The surface this nanobody covers is a stretch of helix and the neighbouring strand on a DUF5655 domain-containing protein from unclassified Candidatus Bathyarchaeota. It mixes hydrophobic side chains with charged ones, notably glutamates. All structures and binding effects described here are computed, and none is measured.

Target sequence: MRERLESLLERYSDIIASVEEFSLVERPGVAVLRLKLNLRDASTLYIREIWVRGRLEAYSYYRIVEGEVSEGWNNARHHPDIRTFPHHKHVGGRVEPLETPSLEAFLEAVRRALEDQAGEVRDRS

Starting nanobody: QVQLVESGGSLVQPGGSLRLSCAASGRTFLIKSMGWFRQAPGKEREFVAAIRWTSGTTNYADSAKGRFTLSRDNTKNTVYLQMNSLKPDDTAVYYCAAKNALREHTGKYDADYWGQGTQVTVSS

The predicted pose of the binder on its target:
Amino acid sequence: MRERLESLLERYSDIIASVEEFSLVERPGVAVLRLKLNLRDASTLYIREIWVRGRLEAYSYYRIVEGEVSEGWNNARHHPDIRTFPHHKHVGGRVEPLETPSLEAFLEAVRRALEDQAGEVRDRS
Amino acid sequence: QVQLVESGGSLVQPGGSLRLSCAASGRTFLIKSMGWFRQAPGKEREFVAAIRWTSGTTNYADSAKGRFTLSRDNTKNTVYLQMNSLKPDDTAVYYCAAKNALREHTGKYDADYWGQGTQVTVSS
């Protein structure tokens, strides 16, 4: 798990400033990952995964911008009416379907959001 | 993964000063902390000083306190060791070292990346 995580973070090193916190606790059949990343735009990613017998059982991937949730993905069973239940994302105060719940997909979405922010700043000049 | 290159080692007289530099390159987002160790001939490598990358918190060996100051420039991925009031006992090869943020460490000597060293000689 650790080497795959290193390779994944390298792929997104264009947006990652540093690893603020890292914890990987492994027991027979269970792994718990916690990761806190500082991004180059001063926002923060909070990443948690629980793996049971090689399957991703629970996750939460959150981006925090100036103390507020910008986007969050998780599979908590709070939204039974969402088409992709239990998988969902929180964007702009809305709960939306989440088709491809993975850390790689979340990091890609974050990269695209940062690209849009950079374009918006230049347009406002 | 991470490469460390030291510079600034020289011959100085007792009471003199030197500034050592260590530049990191490669996968620098992995750096949790950086610091300095030293090894005199016939002695074991010993801890000198370290700085946590994100917080800037420093830690010094007793032999360095009050005389050495460790600082960083995160934009250049570089740390500096300002050494003042140098003594003959400070003569050693000084090594830059760094810890990987994704690995556990049990002690001050548990570093993942090492430079090749720079010689500091304090002599009349």

Numbering runs sequentially along each chain and follows no antibody scheme. In the binder's CDR1, Arg27 forms a salt bridge with target Glu10, and Phe29 rests on target Leu9, Glu10, Ser13 and Ile16. In CDR2, Thr54 hydrogen-bonds to target Glu20. In CDR3, Asn100 hydrogen-bonds to target Glu6, Ala101 touches target Val19, and Leu102 lies against target Glu6, Val19 and Phe22, with a backbone hydrogen bond to target Arg2. Every edit below is made to the binder.

What Phe29Tyr/Thr54Phe/Ala101Val produces is tighter predicted binding. Tyr29 trades target Glu10 for Ser18 and gains a backbone-to-backbone hydrogen bond with target Val19. Phe54 gives up the hydrogen bond to target Glu20 but spreads across Ser18, Val19 and Glu20. Val101 stays on target Val19, which binder Leu102 leaves. Closer coverage of the strand plausibly helps, though no single edit can take the credit. This variant becomes the running best.

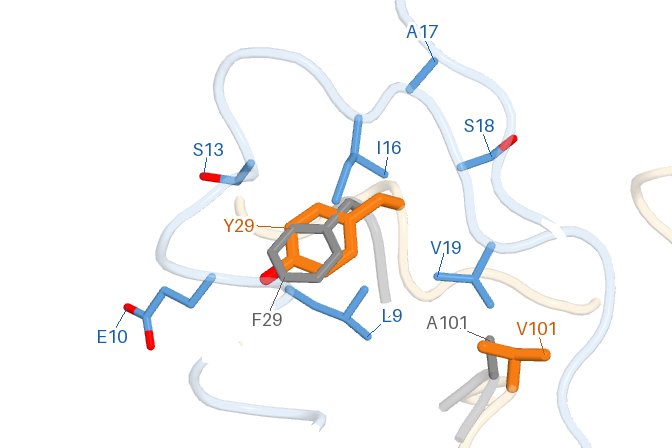
Phe29Tyr and Ala101Val near target Leu9, Ser13, Ile16 and Val19, with old side chains gray, new ones orange and target residues blue. The close-ups each come from a single predicted structure, whose polar contacts are dashed; the text counts only contacts that most of the models share.

Under Phe54Arg, the predicted affinity moves sharply downward. Arginine makes a salt bridge with target Glu20 but loses the ring's contacts with Ser18 and Val19. An exposed charge pair competes with water, and here it apparently cannot replace broad packing.

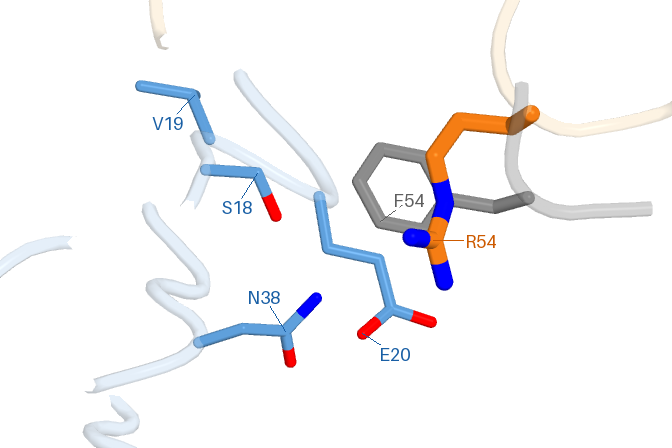
Phe54Arg beside target Ser18, Val19, Glu20 and Asn38.

Swap in Tyr29Glu/Leu102Glu/Arg103Asp and the nanobody ends up a much weaker binder in the model. No reliable bound arrangement emerges, so the new contacts are unknown. The edits remove two large side chains that sat on hydrophobic target residues and add negative charge near target Glu6 and Glu10. Either could be costly.

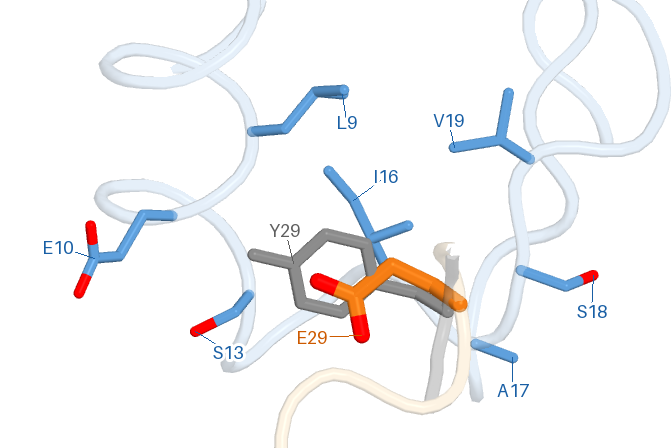
Tyr29Glu, with the variant laid onto the earlier design's pose, near target Leu9, Glu10, Ser13 and Ile16.

Consider Phe54Tyr, which is predicted to worsen binding. The ring keeps target Glu20 and reaches Asn38, but leaves Ser18 and Val19. Binder Tyr29 also loses target Ile16 and Ser18. One added hydroxyl seems enough to unsettle packing in two loops.

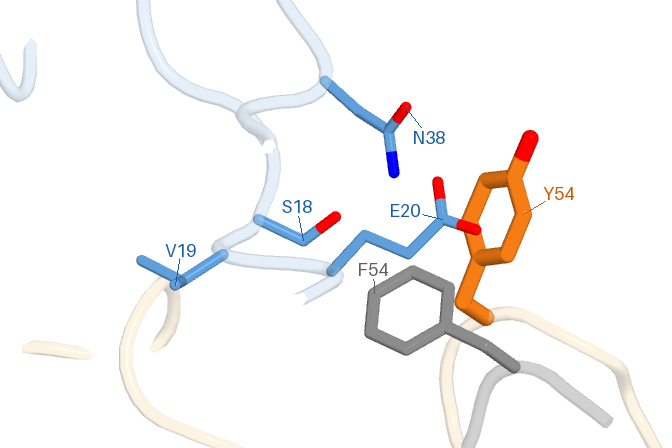
Phe54Tyr among target Ser18, Val19, Glu20 and Asn38.

For Phe54Ile/Leu102Phe against the running best, the computed outcome is strongly negative for binding. The model cannot place this variant on the target with confidence. Both positions stay hydrophobic, so shape may matter: isoleucine lacks the flat ring, and phenylalanine may crowd the space Leu102 fills among target Glu6, Leu9 and Phe22. The two effects cannot be separated.

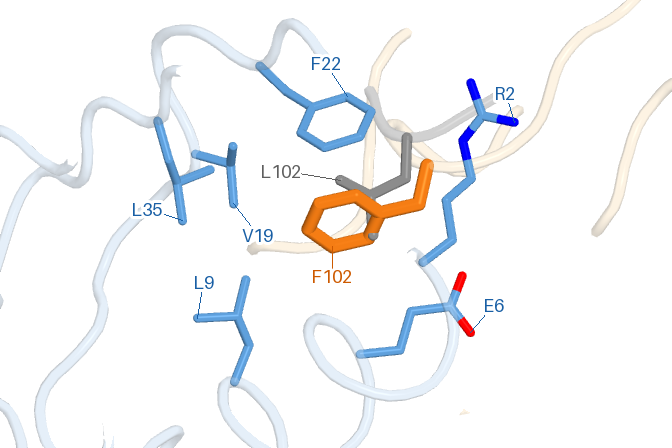
Leu102Phe near target Arg2, Glu6, Leu9 and Phe22.

What Ser55Gly/Lys99Arg produces is tighter binding, according to the prediction. Neither position, in CDR2 and CDR3 respectively, touches the target consistently before or after, so contacts do not explain the result. An effect on loop shape is possible, since glycine allows backbone angles that other residues resist. Both edits are carried forward.

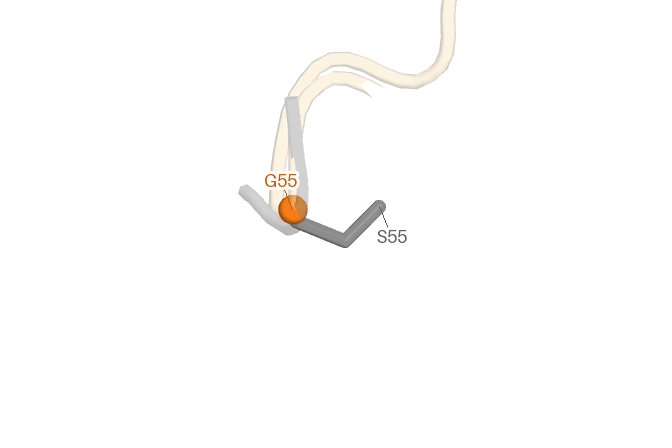
Ser55Gly, with no target residue close enough to be drawn.

Under Tyr29Glu alone, the modelled affinity moves downward. Glutamate keeps target Ile16, Ser18 and the backbone bond to Val19, but loses Leu9 and Ser13, while binder Arg27 gains contact with target Glu10. The tyrosine's value probably lies partly in spanning helix and strand together.

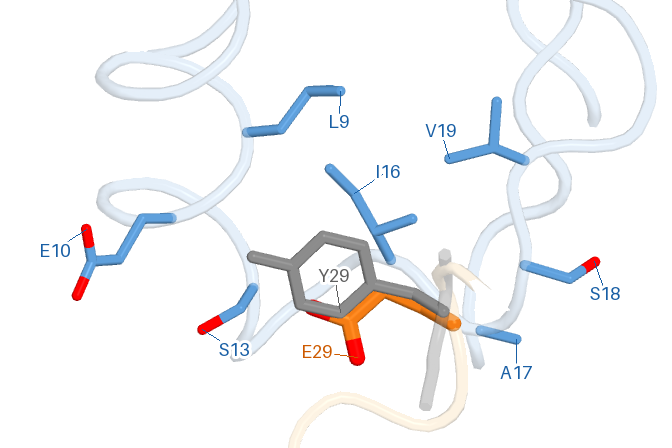
Tyr29Glu between target Leu9, Ser13, Ile16 and Ser18.

Swap in Phe54Glu and the prediction is a far weaker binder. Where the ring lay along the strand, glutamate only grazes target Ser18, Glu20 and Asn38. Lost packing and repulsion from Glu20 are likely causes, and a salt bridge regained between binder Arg27 and target Glu10 does not compensate.

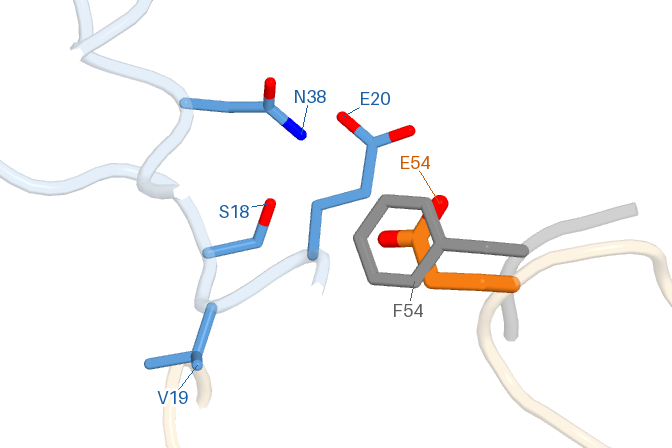
Phe54Glu beside target Ser18, Val19, Glu20 and Asn38.

Consider Arg27Ser/Tyr29Phe/Arg103Tyr, which is expected to worsen binding greatly. Arg27's hydrogen bond to the backbone of target Glu6 gives way to Ser27 resting on Glu10. Phe29 keeps the tyrosine's contacts and adds target Glu10 and Val19. Where Arg103 brushed target Arg2, Tyr103 packs against Glu6 and hydrogen-bonds to it. Further contacts form elsewhere, so the contacts do not account for the decline. Removing two positive charges near an acidic helix may contribute.

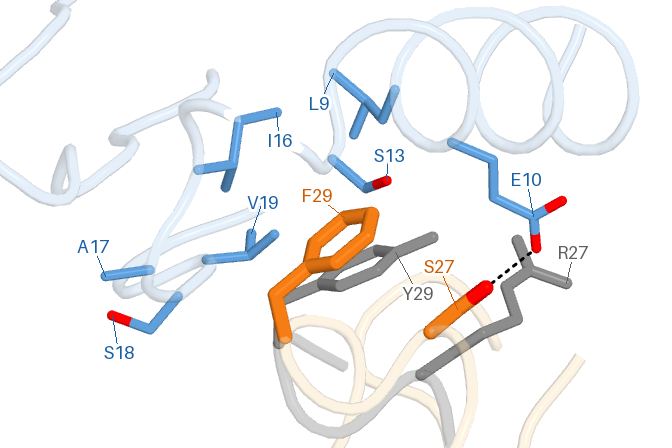
Tyr29Phe and Arg27Ser near target Leu9, Glu10, Ser13 and Ile16.

Computed against the running best, Trp53Arg is positive for binding. This CDR2 tryptophan has no lasting contact with the target, and arginine only skims target Ala17 and Ser18. Meanwhile binder Arg27 recovers its salt bridge with target Glu10, and Phe54 lets go of target Val19. The benefit may be indirect, or may reflect added positive charge near an acidic surface. This variant is the new running best.

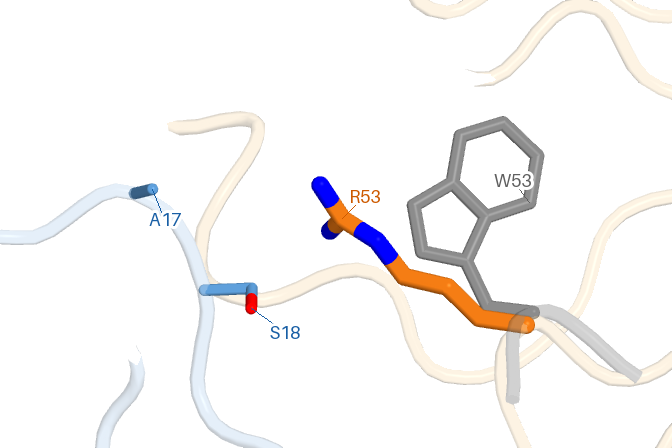
Trp53Arg next to target Ala17 and Ser18.

What Tyr29Trp produces is weaker predicted binding. The larger ring retains target Leu9, Ser13, Ile16 and the backbone bond, and adds packing against Glu10 and Val19, but leaves Ser18. Extra bulk seems to fit this junction less well.

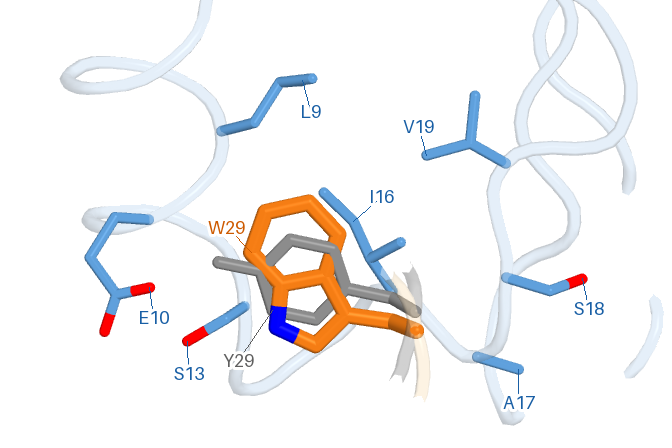
Tyr29Trp among target Leu9, Glu10, Ser13, Ile16, Ser18 and Val19.

Under Tyr29Val, the computed affinity falls steeply. Valine still touches target Leu9, Ser13 and Ile16, but loses Ser18 and the backbone bond to Val19. Binder Arg27 and Leu30 gain contacts on the target helix, suggesting that the loop shifts away from the strand. Glutamate and tryptophan kept the backbone bond and cost less, which points to that bond's importance.

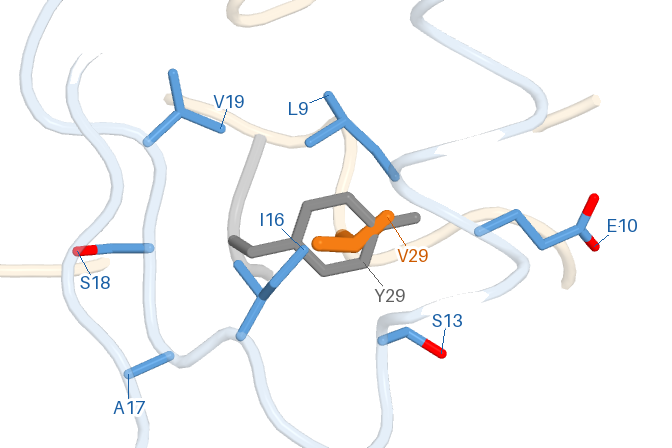
Tyr29Val near target Leu9, Ser13, Ile16, Ser18 and Val19.

Swap in Phe54Asn/Val101Ala and the nanobody is expected to be a weaker binder. Asn54 keeps target Glu20, and Ala101 keeps target Val19. Both position 54 and Tyr29 lose target Ser18, although binder Arg53 settles against it. Smaller side chains probably cover the strand less fully, but neither edit is isolated.

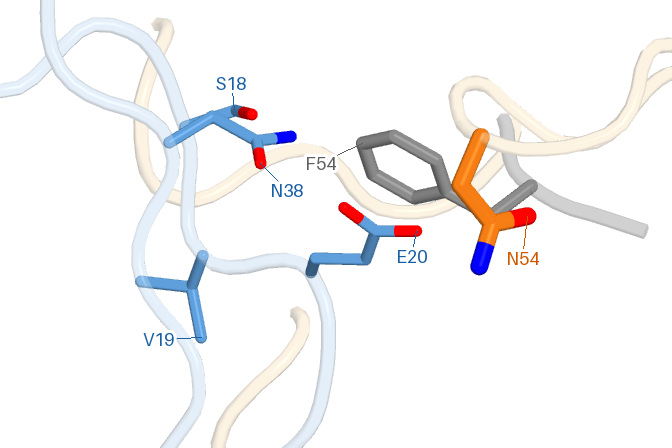
Phe54Asn beside target Ser18, Val19, Glu20 and Asn38.

Consider Tyr29Phe/Val101Thr, which is predicted to worsen binding substantially. Both residues keep their predecessors' target partners, so the contacts offer no explanation. Threonine resembles valine in shape but brings a hydroxyl against hydrophobic target Val19, while phenylalanine removes the hydroxyl at position 29. Either change could be responsible.

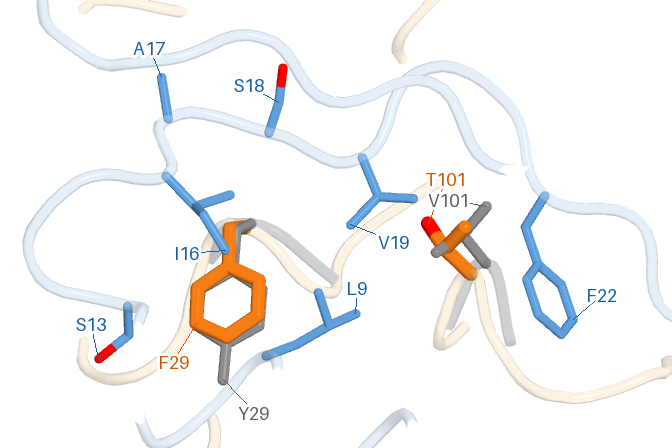
Tyr29Phe and Val101Thr near target Leu9, Ile16, Ser18, Val19 and Phe22.

For Arg103Gly against the running best, the computed outcome is negative for binding. Either residue makes only glancing contact with target Arg2. Binder Glu104 now leans on Arg2, and Arg27 gains a salt bridge with target Glu6, so lost contacts are not the evident cause. Reduced positive charge or a looser CDR3 might be.

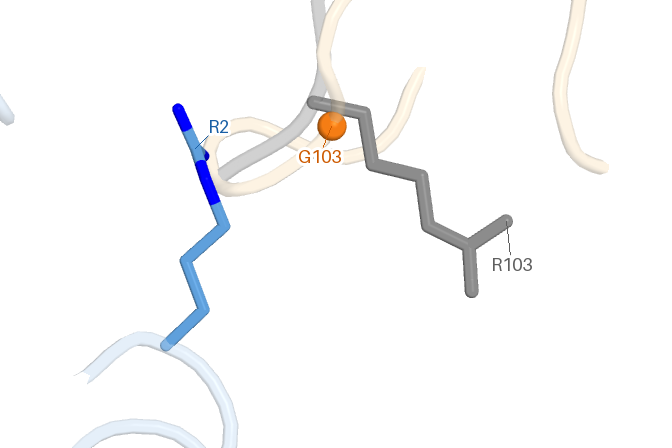
Arg103Gly near target Arg2.

The best design overall carries Phe29Tyr/Trp53Arg/Thr54Phe/Ser55Gly/Lys99Arg/Ala101Val. It is predicted to bind far better than the starting nanobody, and its interface is modelled with confidence.

Final nanobody: QVQLVESGGSLVQPGGSLRLSCAASGRTYLIKSMGWFRQAPGKEREFVAAIRRFGGTTNYADSAKGRFTLSRDNTKNTVYLQMNSLKPDDTAVYYCAARNVLREHTGKYDADYWGQGTQVTVSS

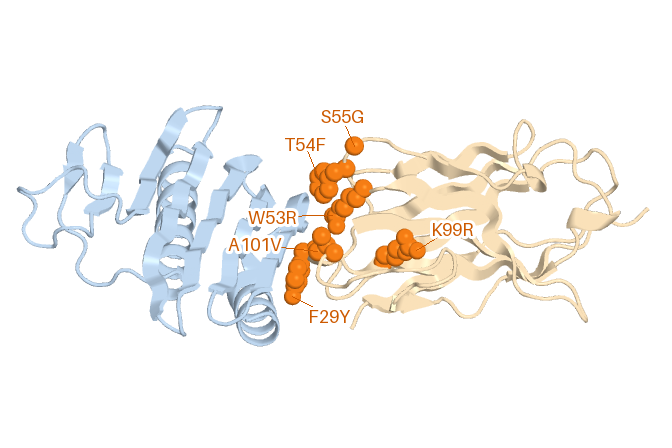
The whole final complex, with the target pale blue, the binder pale orange and side chains that differ from the start as orange spheres.

For this target, the predictions favor a binder that packs across both helix and strand. Tyrosine at binder position 29 spans target Leu9, Ser13, Ile16 and Ser18 while its backbone pairs with Val19. Phenylalanine at 54 covers target Ser18 and Glu20. Valine at 101 sits on target Val19, leucine at 102 lies among target Glu6, Leu9 and Phe22, and arginine at 27 pairs with target Glu10, although these three positions are never edited alone. Around the rim, the predictions favor arginine at 53 and 103, and Gly55 together with Arg99. They disfavor glutamate, valine or tryptophan at 29, either charge or an added hydroxyl at 54, and giving up well-fitted packing for a salt bridge.